Client: My target is an iron-sulfur cluster biosynthesis protein, or one domain of it: MLTLTDNATAIVSTLVSRQTEAPDAGLRIHSTATPDADGGARLAVLVTADPEPQDQVVEVSGTRLFLDEEAATALDDKVLDAGVDEEGAVSFAVMPQAQVA

The starting binder is this nanobody: DVQLVESGGGSVQAGGSLRLSCAASGKGFLLQIMGWFRQAPGKEREGVAAGNLIFDGTYYADSVKGRFTVSLDNAENTVYLQMNSLKPEDTALYYCAAEVLVIDLGPGRGSYNYWGQGTQVTVSS

How does it sit?

Consultant: All three CDRs reach the target. Numbering sequentially along each chain, Leu30 in CDR1 and Ile103 in CDR3 form backbone hydrogen bonds with the target's Val45 and Leu43. CDR2 rests against the helix carrying Thr14, Leu15 and Arg18, and reaches Glu87 and Gly88. Structures and effects on binding here are all computed, not measured.

Client: What does L101P do? In CDR3, Leu101 touches the target's Leu15, Val45, Val90 and Phe92.

Consultant: It is computed to be favorable, and this mutant becomes the parent, the design to beat. Pro101 keeps Val45 and Phe92, while the binder's Leu30 picks up Leu15. The ring may steady the loop while still suiting this hydrophobic patch.

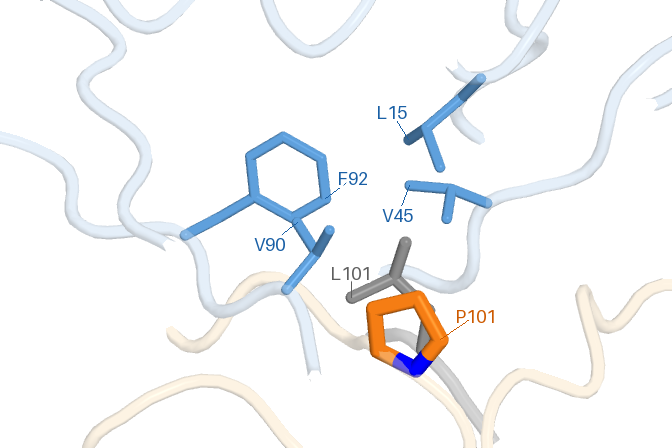
L101P beside the target's Leu15, Val45, Val90 and Phe92, with the old side chain gray, the new one orange and target residues blue. Here and below, any dashes link polar atoms that lie close in one sampled model; some don't hold up in repeat predictions, and the text doesn't count them.

Client: And P101T, replacing that ring against Val45 and Phe92?

Consultant: The modelled interaction gets weaker. Thr101 touches both residues too, but the binder's Ile103 loses the target's Leu43 and Leu80. That suggests proline helps by positioning its neighbors.

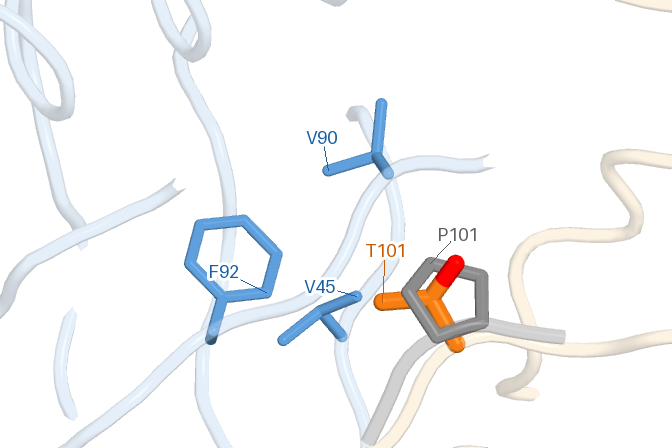
P101T with the target's Val45, Val90 and Phe92.

Client: Gln32 in CDR1 touches the target's Ala89 and hydrogen-bonds to the Val90 backbone. What about Q32W?

Consultant: That is computed to be very unfavorable. The mutant has no reliable placement, so its contacts are unknown. A bulky indole probably cannot fit where the slim amide does.

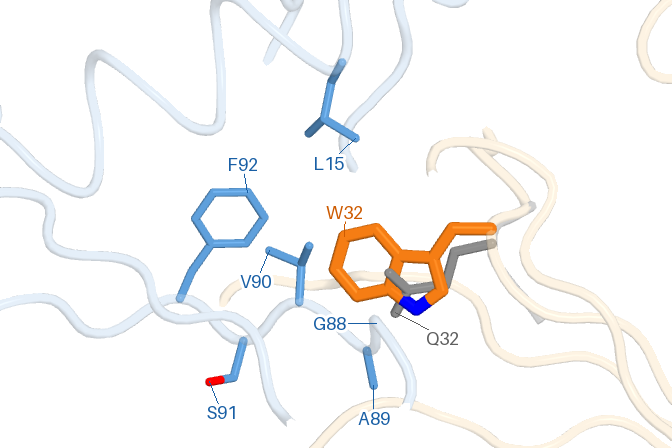
Q32W with the target's Leu15 and Gly88 through Phe92.

Client: Would Q32N keep that hold on Ala89 and Val90?

Consultant: The modelled interaction weakens. Asn32 bonds to the Gly88 and Val90 backbones but leaves Ala89, and the binder's Pro101 loses Val45. The shorter side chain may reach its partners only by shifting the surrounding interface.

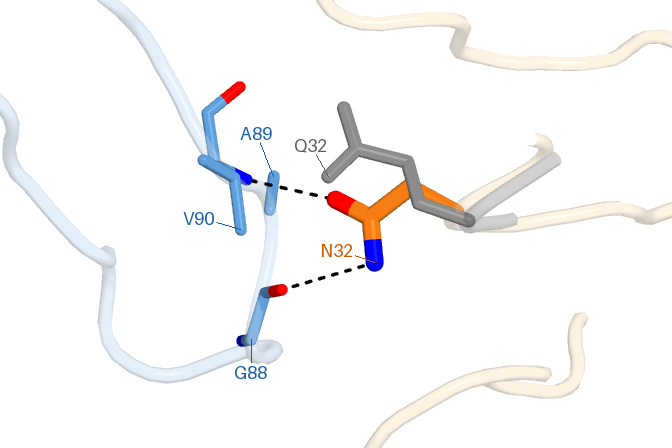
Q32N with the target's Gly88, Ala89 and Val90.

Client: In CDR2, Ile54 lies against the target's Leu15 and Arg18, and its backbone bonds to Arg18. How does I54D fare?

Consultant: The modelled interaction gets much weaker, with no dependable pose. Aspartate might seem a partner for arginine, but this site probably needs a nonpolar group covering Leu15 and the arginine's hydrocarbon stem.

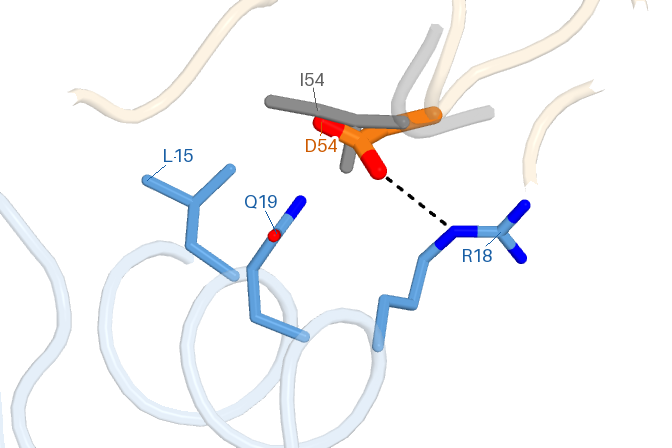
I54D with the target's Leu15, Arg18 and Gln19.

Client: Tyr112 in CDR3 leans on the target's Arg42. What happens with Y112E?

Consultant: It is computed to be about neutral, so the parent stays. Glu112 forms a salt bridge with Arg42, which perhaps just makes up for the lost ring contact.

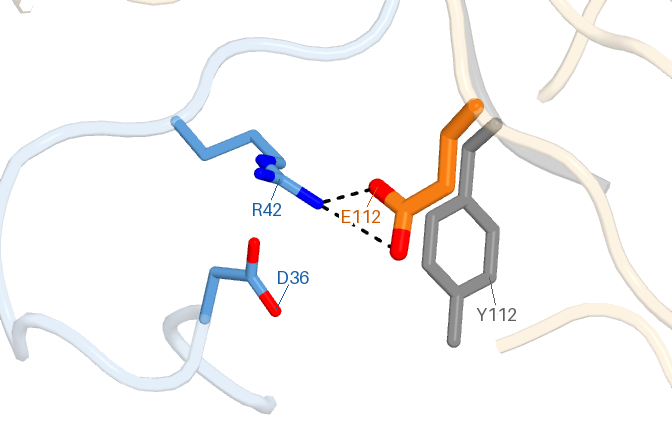
Y112E with the target's Asp36 and Arg42.

Client: And L30R? Leu30 touches the target's Leu15, Gln19 and Val45, and pairs with the Val45 backbone.

Consultant: The edit is computed to be strongly unfavorable, and the binder's position becomes uncertain. It likely forces a charge into a largely hydrophobic spot between helix and strand.

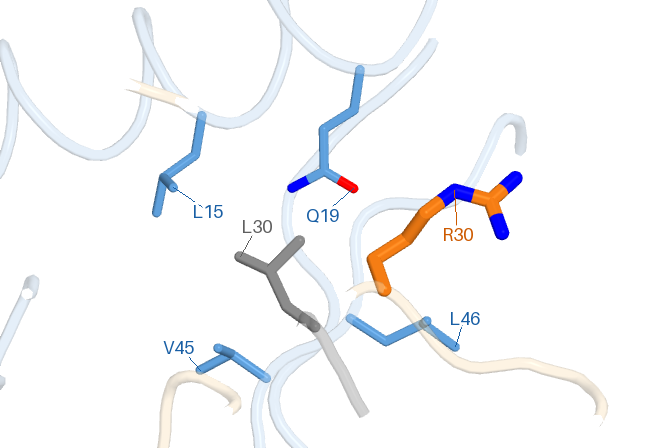
L30R with the target's Leu15, Gln19, Val45 and Leu46.

Client: Val102 in CDR3 rests on the target's Arg42. Does V102I matter?

Consultant: The modelled interaction is essentially unchanged. Ile102 makes the same contact, so the extra carbon seems to add nothing useful.

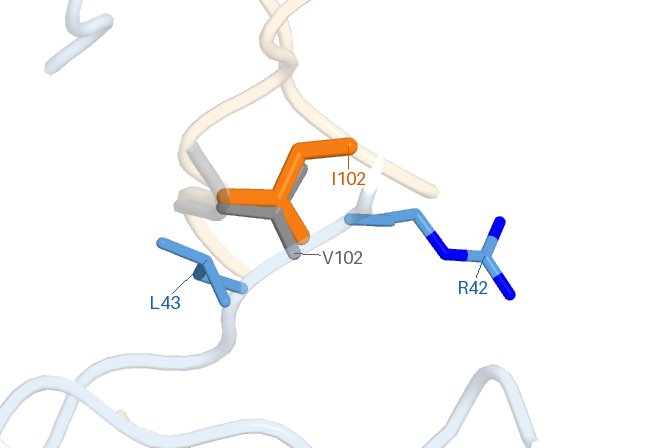
V102I with the target's Arg42 and Leu43.

Client: What about F29W in CDR1, where Phe29 covers the target's Thr32 and Ala44?

Consultant: It is computed to make little difference. Trp29 covers the same residues, suggesting room for a larger ring but no reward for it.

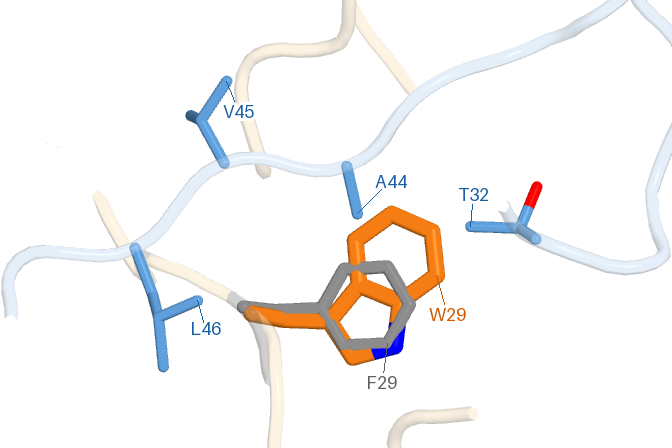
F29W with the target's Thr32, Ala44, Val45 and Leu46.

Client: Back at Val102, against Arg42, what does V102K do?

Consultant: The modelled interaction gets weaker. Lys102 leaves Arg42 and makes a backbone bond with the target's Phe92. The binder also loses Ile103's backbone pairing with Leu43 and Asp104's salt bridge to Arg42. Repulsion between lysine and arginine may displace the loop.

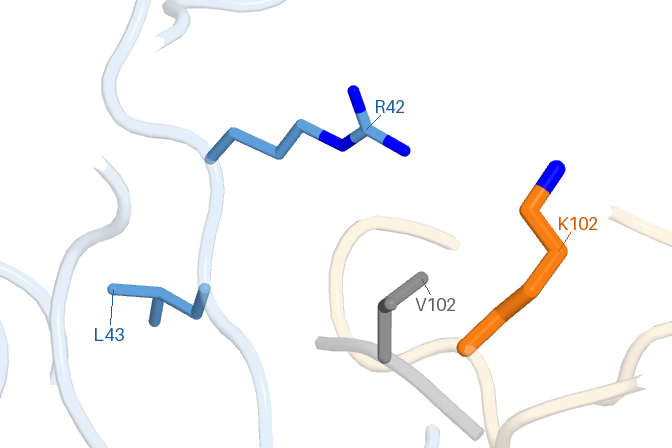
V102K with the target's Arg42 and Leu43.

Client: Ser111 in CDR3 has no consistent contact with the target. And S111R?

Consultant: The modelled interaction gets stronger, and this mutant, carrying L101P and S111R, is the new parent. Arg111 forms a salt bridge with the target's Asp85 and lies along Ala89, Val90 and Ser91. Its length apparently reaches a charge and a strand surface that serine cannot.

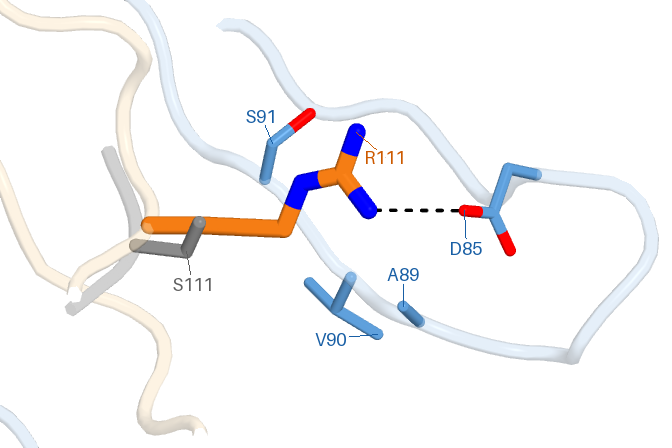
S111R with the target's Asp85, Ala89, Val90 and Ser91.

Client: Next door, how about Y112K, replacing the ring on Arg42?

Consultant: That is computed to be unfavorable. Lys112 puts its positive charge close to the target's Arg42, and the two probably repel.

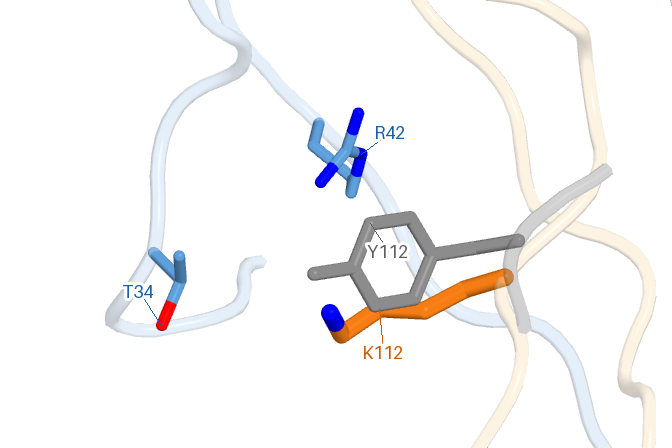
Y112K with the target's Thr34 and Arg42.

Client: Tyr114, also in CDR3, makes no lasting target contact. What does Y114R give?

Consultant: A weaker modelled interaction. Arg114 finds no steady partner either. The binder's Arg109 gains a salt bridge to Asp81, while its Asp1, Pro101 and Pro107 lose Thr34, Val45 and Asp38, respectively. The effect looks indirect, and the contacts don't settle its cause.

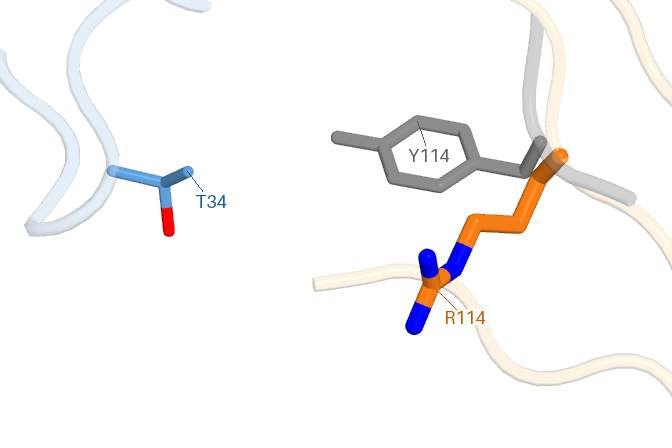
Y114R with the target's Thr34.

Client: In CDR2, Phe55 sits against the target's Thr14, Arg18 and Gly88. What about F55D?

Consultant: It is computed to be highly unfavorable. Asp55 only grazes Arg18 and Gly88, and loses Thr14. As at position 54, nonpolar coverage seems worth more than a negative charge near Arg18.

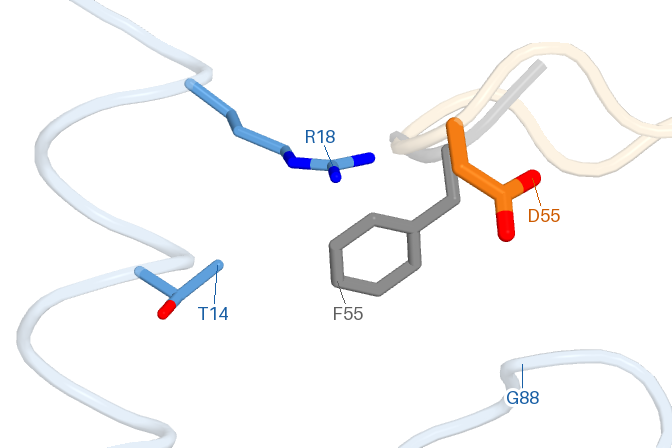
F55D with the target's Thr14, Arg18 and Gly88.

Client: What if Y112A removes the ring that touches Arg42?

Consultant: The modelled interaction stays about level. Ala112 hardly reaches Arg42, and the binder's Gly110 loses a backbone bond with Phe92. The tyrosine ring appears dispensable.

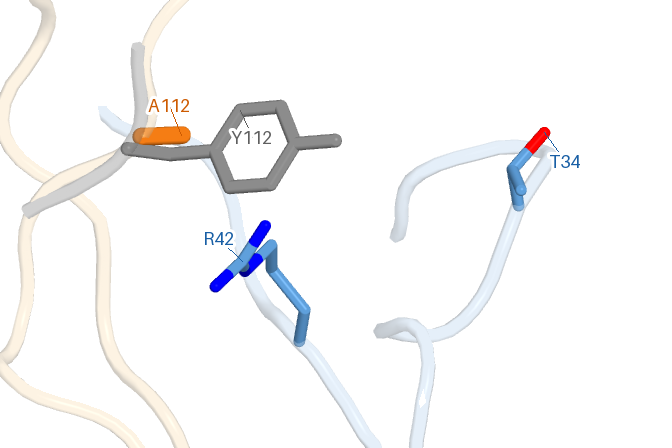
Y112A with the target's Thr34 and Arg42.

Client: And L30S, at the leucine touching Leu15, Gln19 and Val45?

Consultant: The modelled interaction gets far weaker. Ser30 keeps the backbone pairing with the target's Val45 and adds a bond to the Val47 backbone, but leucine's side-chain contacts are gone. With arginine also faring badly here, hydrophobic filling looks to be what counts.

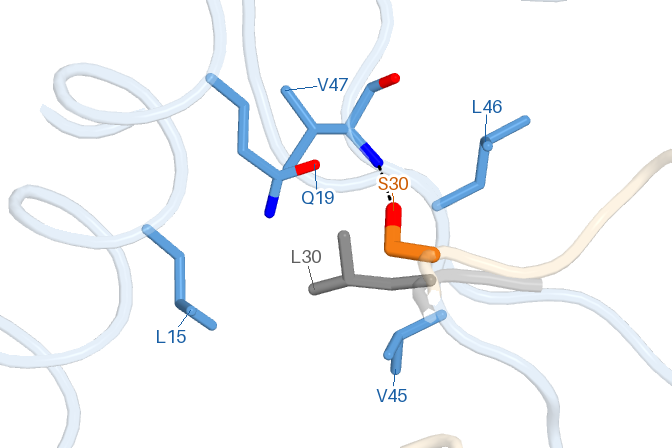
L30S with the target's Leu15, Gln19, Val45, Leu46 and Val47.

Client: How does Y112W compare with tyrosine against Arg42?

Consultant: It is computed to be unfavorable. Trp112 still touches Arg42, but the binder's Ile103 loses Leu43 and its Ile54 loses the backbone bond to Arg18. Since alanine and glutamate are tolerated, the extra bulk may be nudging the binder out of place.

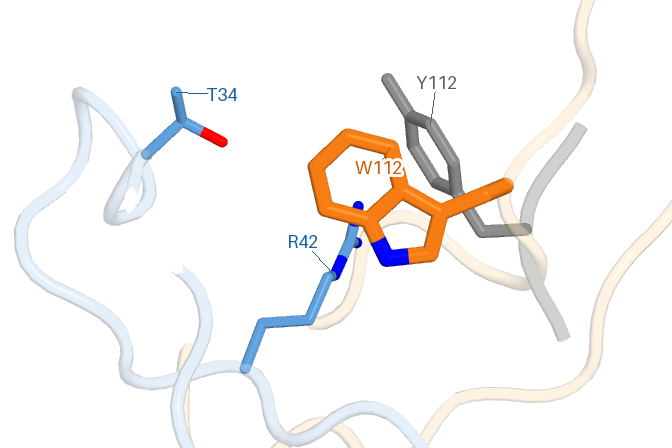
Y112W with the target's Thr34 and Arg42.

Client: Gly106 in CDR3 makes a backbone hydrogen bond to the target's Asp36. What does G106R do?

Consultant: The modelled interaction strengthens, so G106R joins L101P and S111R in the parent. Arg106 forms salt bridges with Asp36 and Asp38 and touches Gly40. Matching this acidic loop apparently outweighs the losses, which include the binder's Asp104 bridge to Arg42 and its Leu105 backbone bond with Ala41.

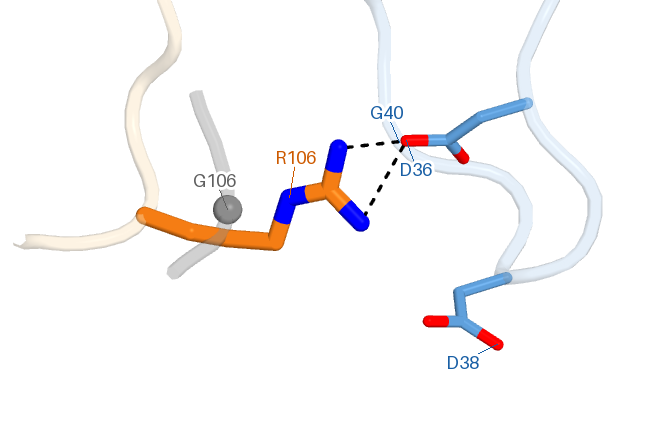
G106R with the target's Asp36, Asp38 and Gly40.

Client: On this parent, Gln32 still touches Ala89 and bonds to the Val90 backbone. What does Q32N do here?

Consultant: It is computed to be very unfavorable, more so than before. Asn32 keeps both contacts, but the binder's Pro101 loses Val45 and Val90, its Ile54 no longer rests on Arg18, and its Arg106 ends up near Arg42. Asp104 regains its salt bridge, seemingly to little avail. Again, the shorter amide may pull the interface out of alignment.

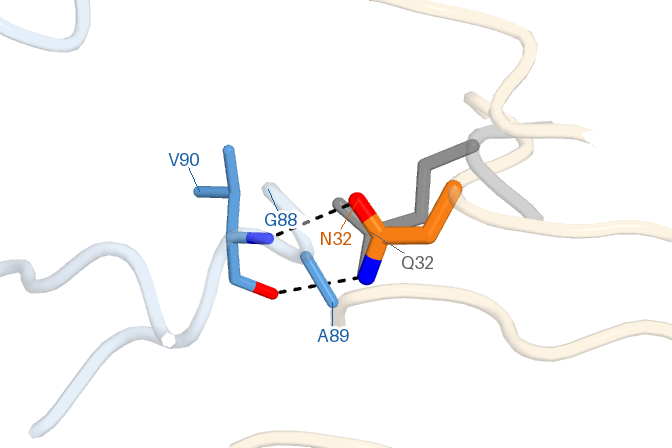
Q32N with the target's Gly88, Ala89 and Val90.

Client: Which design is best overall?

Consultant: The one carrying L101P, G106R and S111R. Its modelled interaction is much stronger than the starting design's, and its interface is predicted with confidence, though real binding remains unknown. Its sequence is: DVQLVESGGGSVQAGGSLRLSCAASGKGFLLQIMGWFRQAPGKEREGVAAGNLIFDGTYYADSVKGRFTVSLDNAENTVYLQMNSLKPEDTALYYCAAEVPVIDLRPGRGRYNYWGQGTQVTVSS

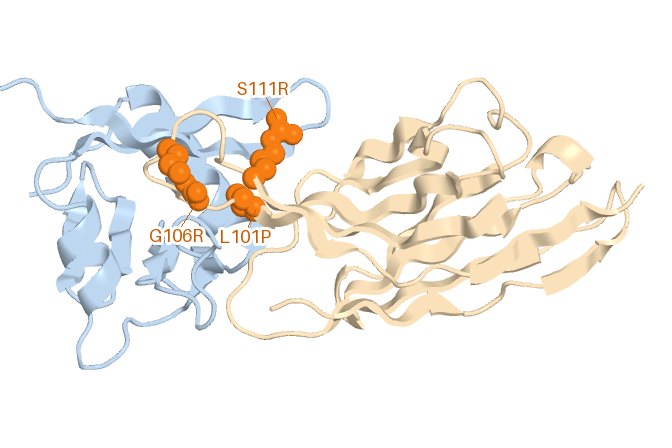
The whole final complex, with the target pale blue, the binder pale orange and the side chains that differ from the start as orange spheres.

Client: So what does this target want from a binder?

Consultant: The predictions favor a hydrophobic center around the target's Leu15, Val45 and Phe92, served by the binder's Leu30, Pro101 and Ile103, although Ile103 is never varied. They favor nonpolar bulk at 54 and 55 against the helix, and glutamine at 32 for reaching the Val90 backbone. Around that center, they favor arginine where it meets the target's acidic residues: at 111 for Asp85, and at 106 for Asp36 and Asp38.

There is some latitude, with tryptophan tolerated at 29, isoleucine at 102, and alanine or glutamate at 112. The predictions argue against charged or small polar residues at 30, aspartate at 54 or 55, threonine in place of Pro101, and asparagine or tryptophan at 32. They also disfavor lysine at 102 or 112 beside the target's Arg42, tryptophan at 112, and arginine at 114, where it has no partner.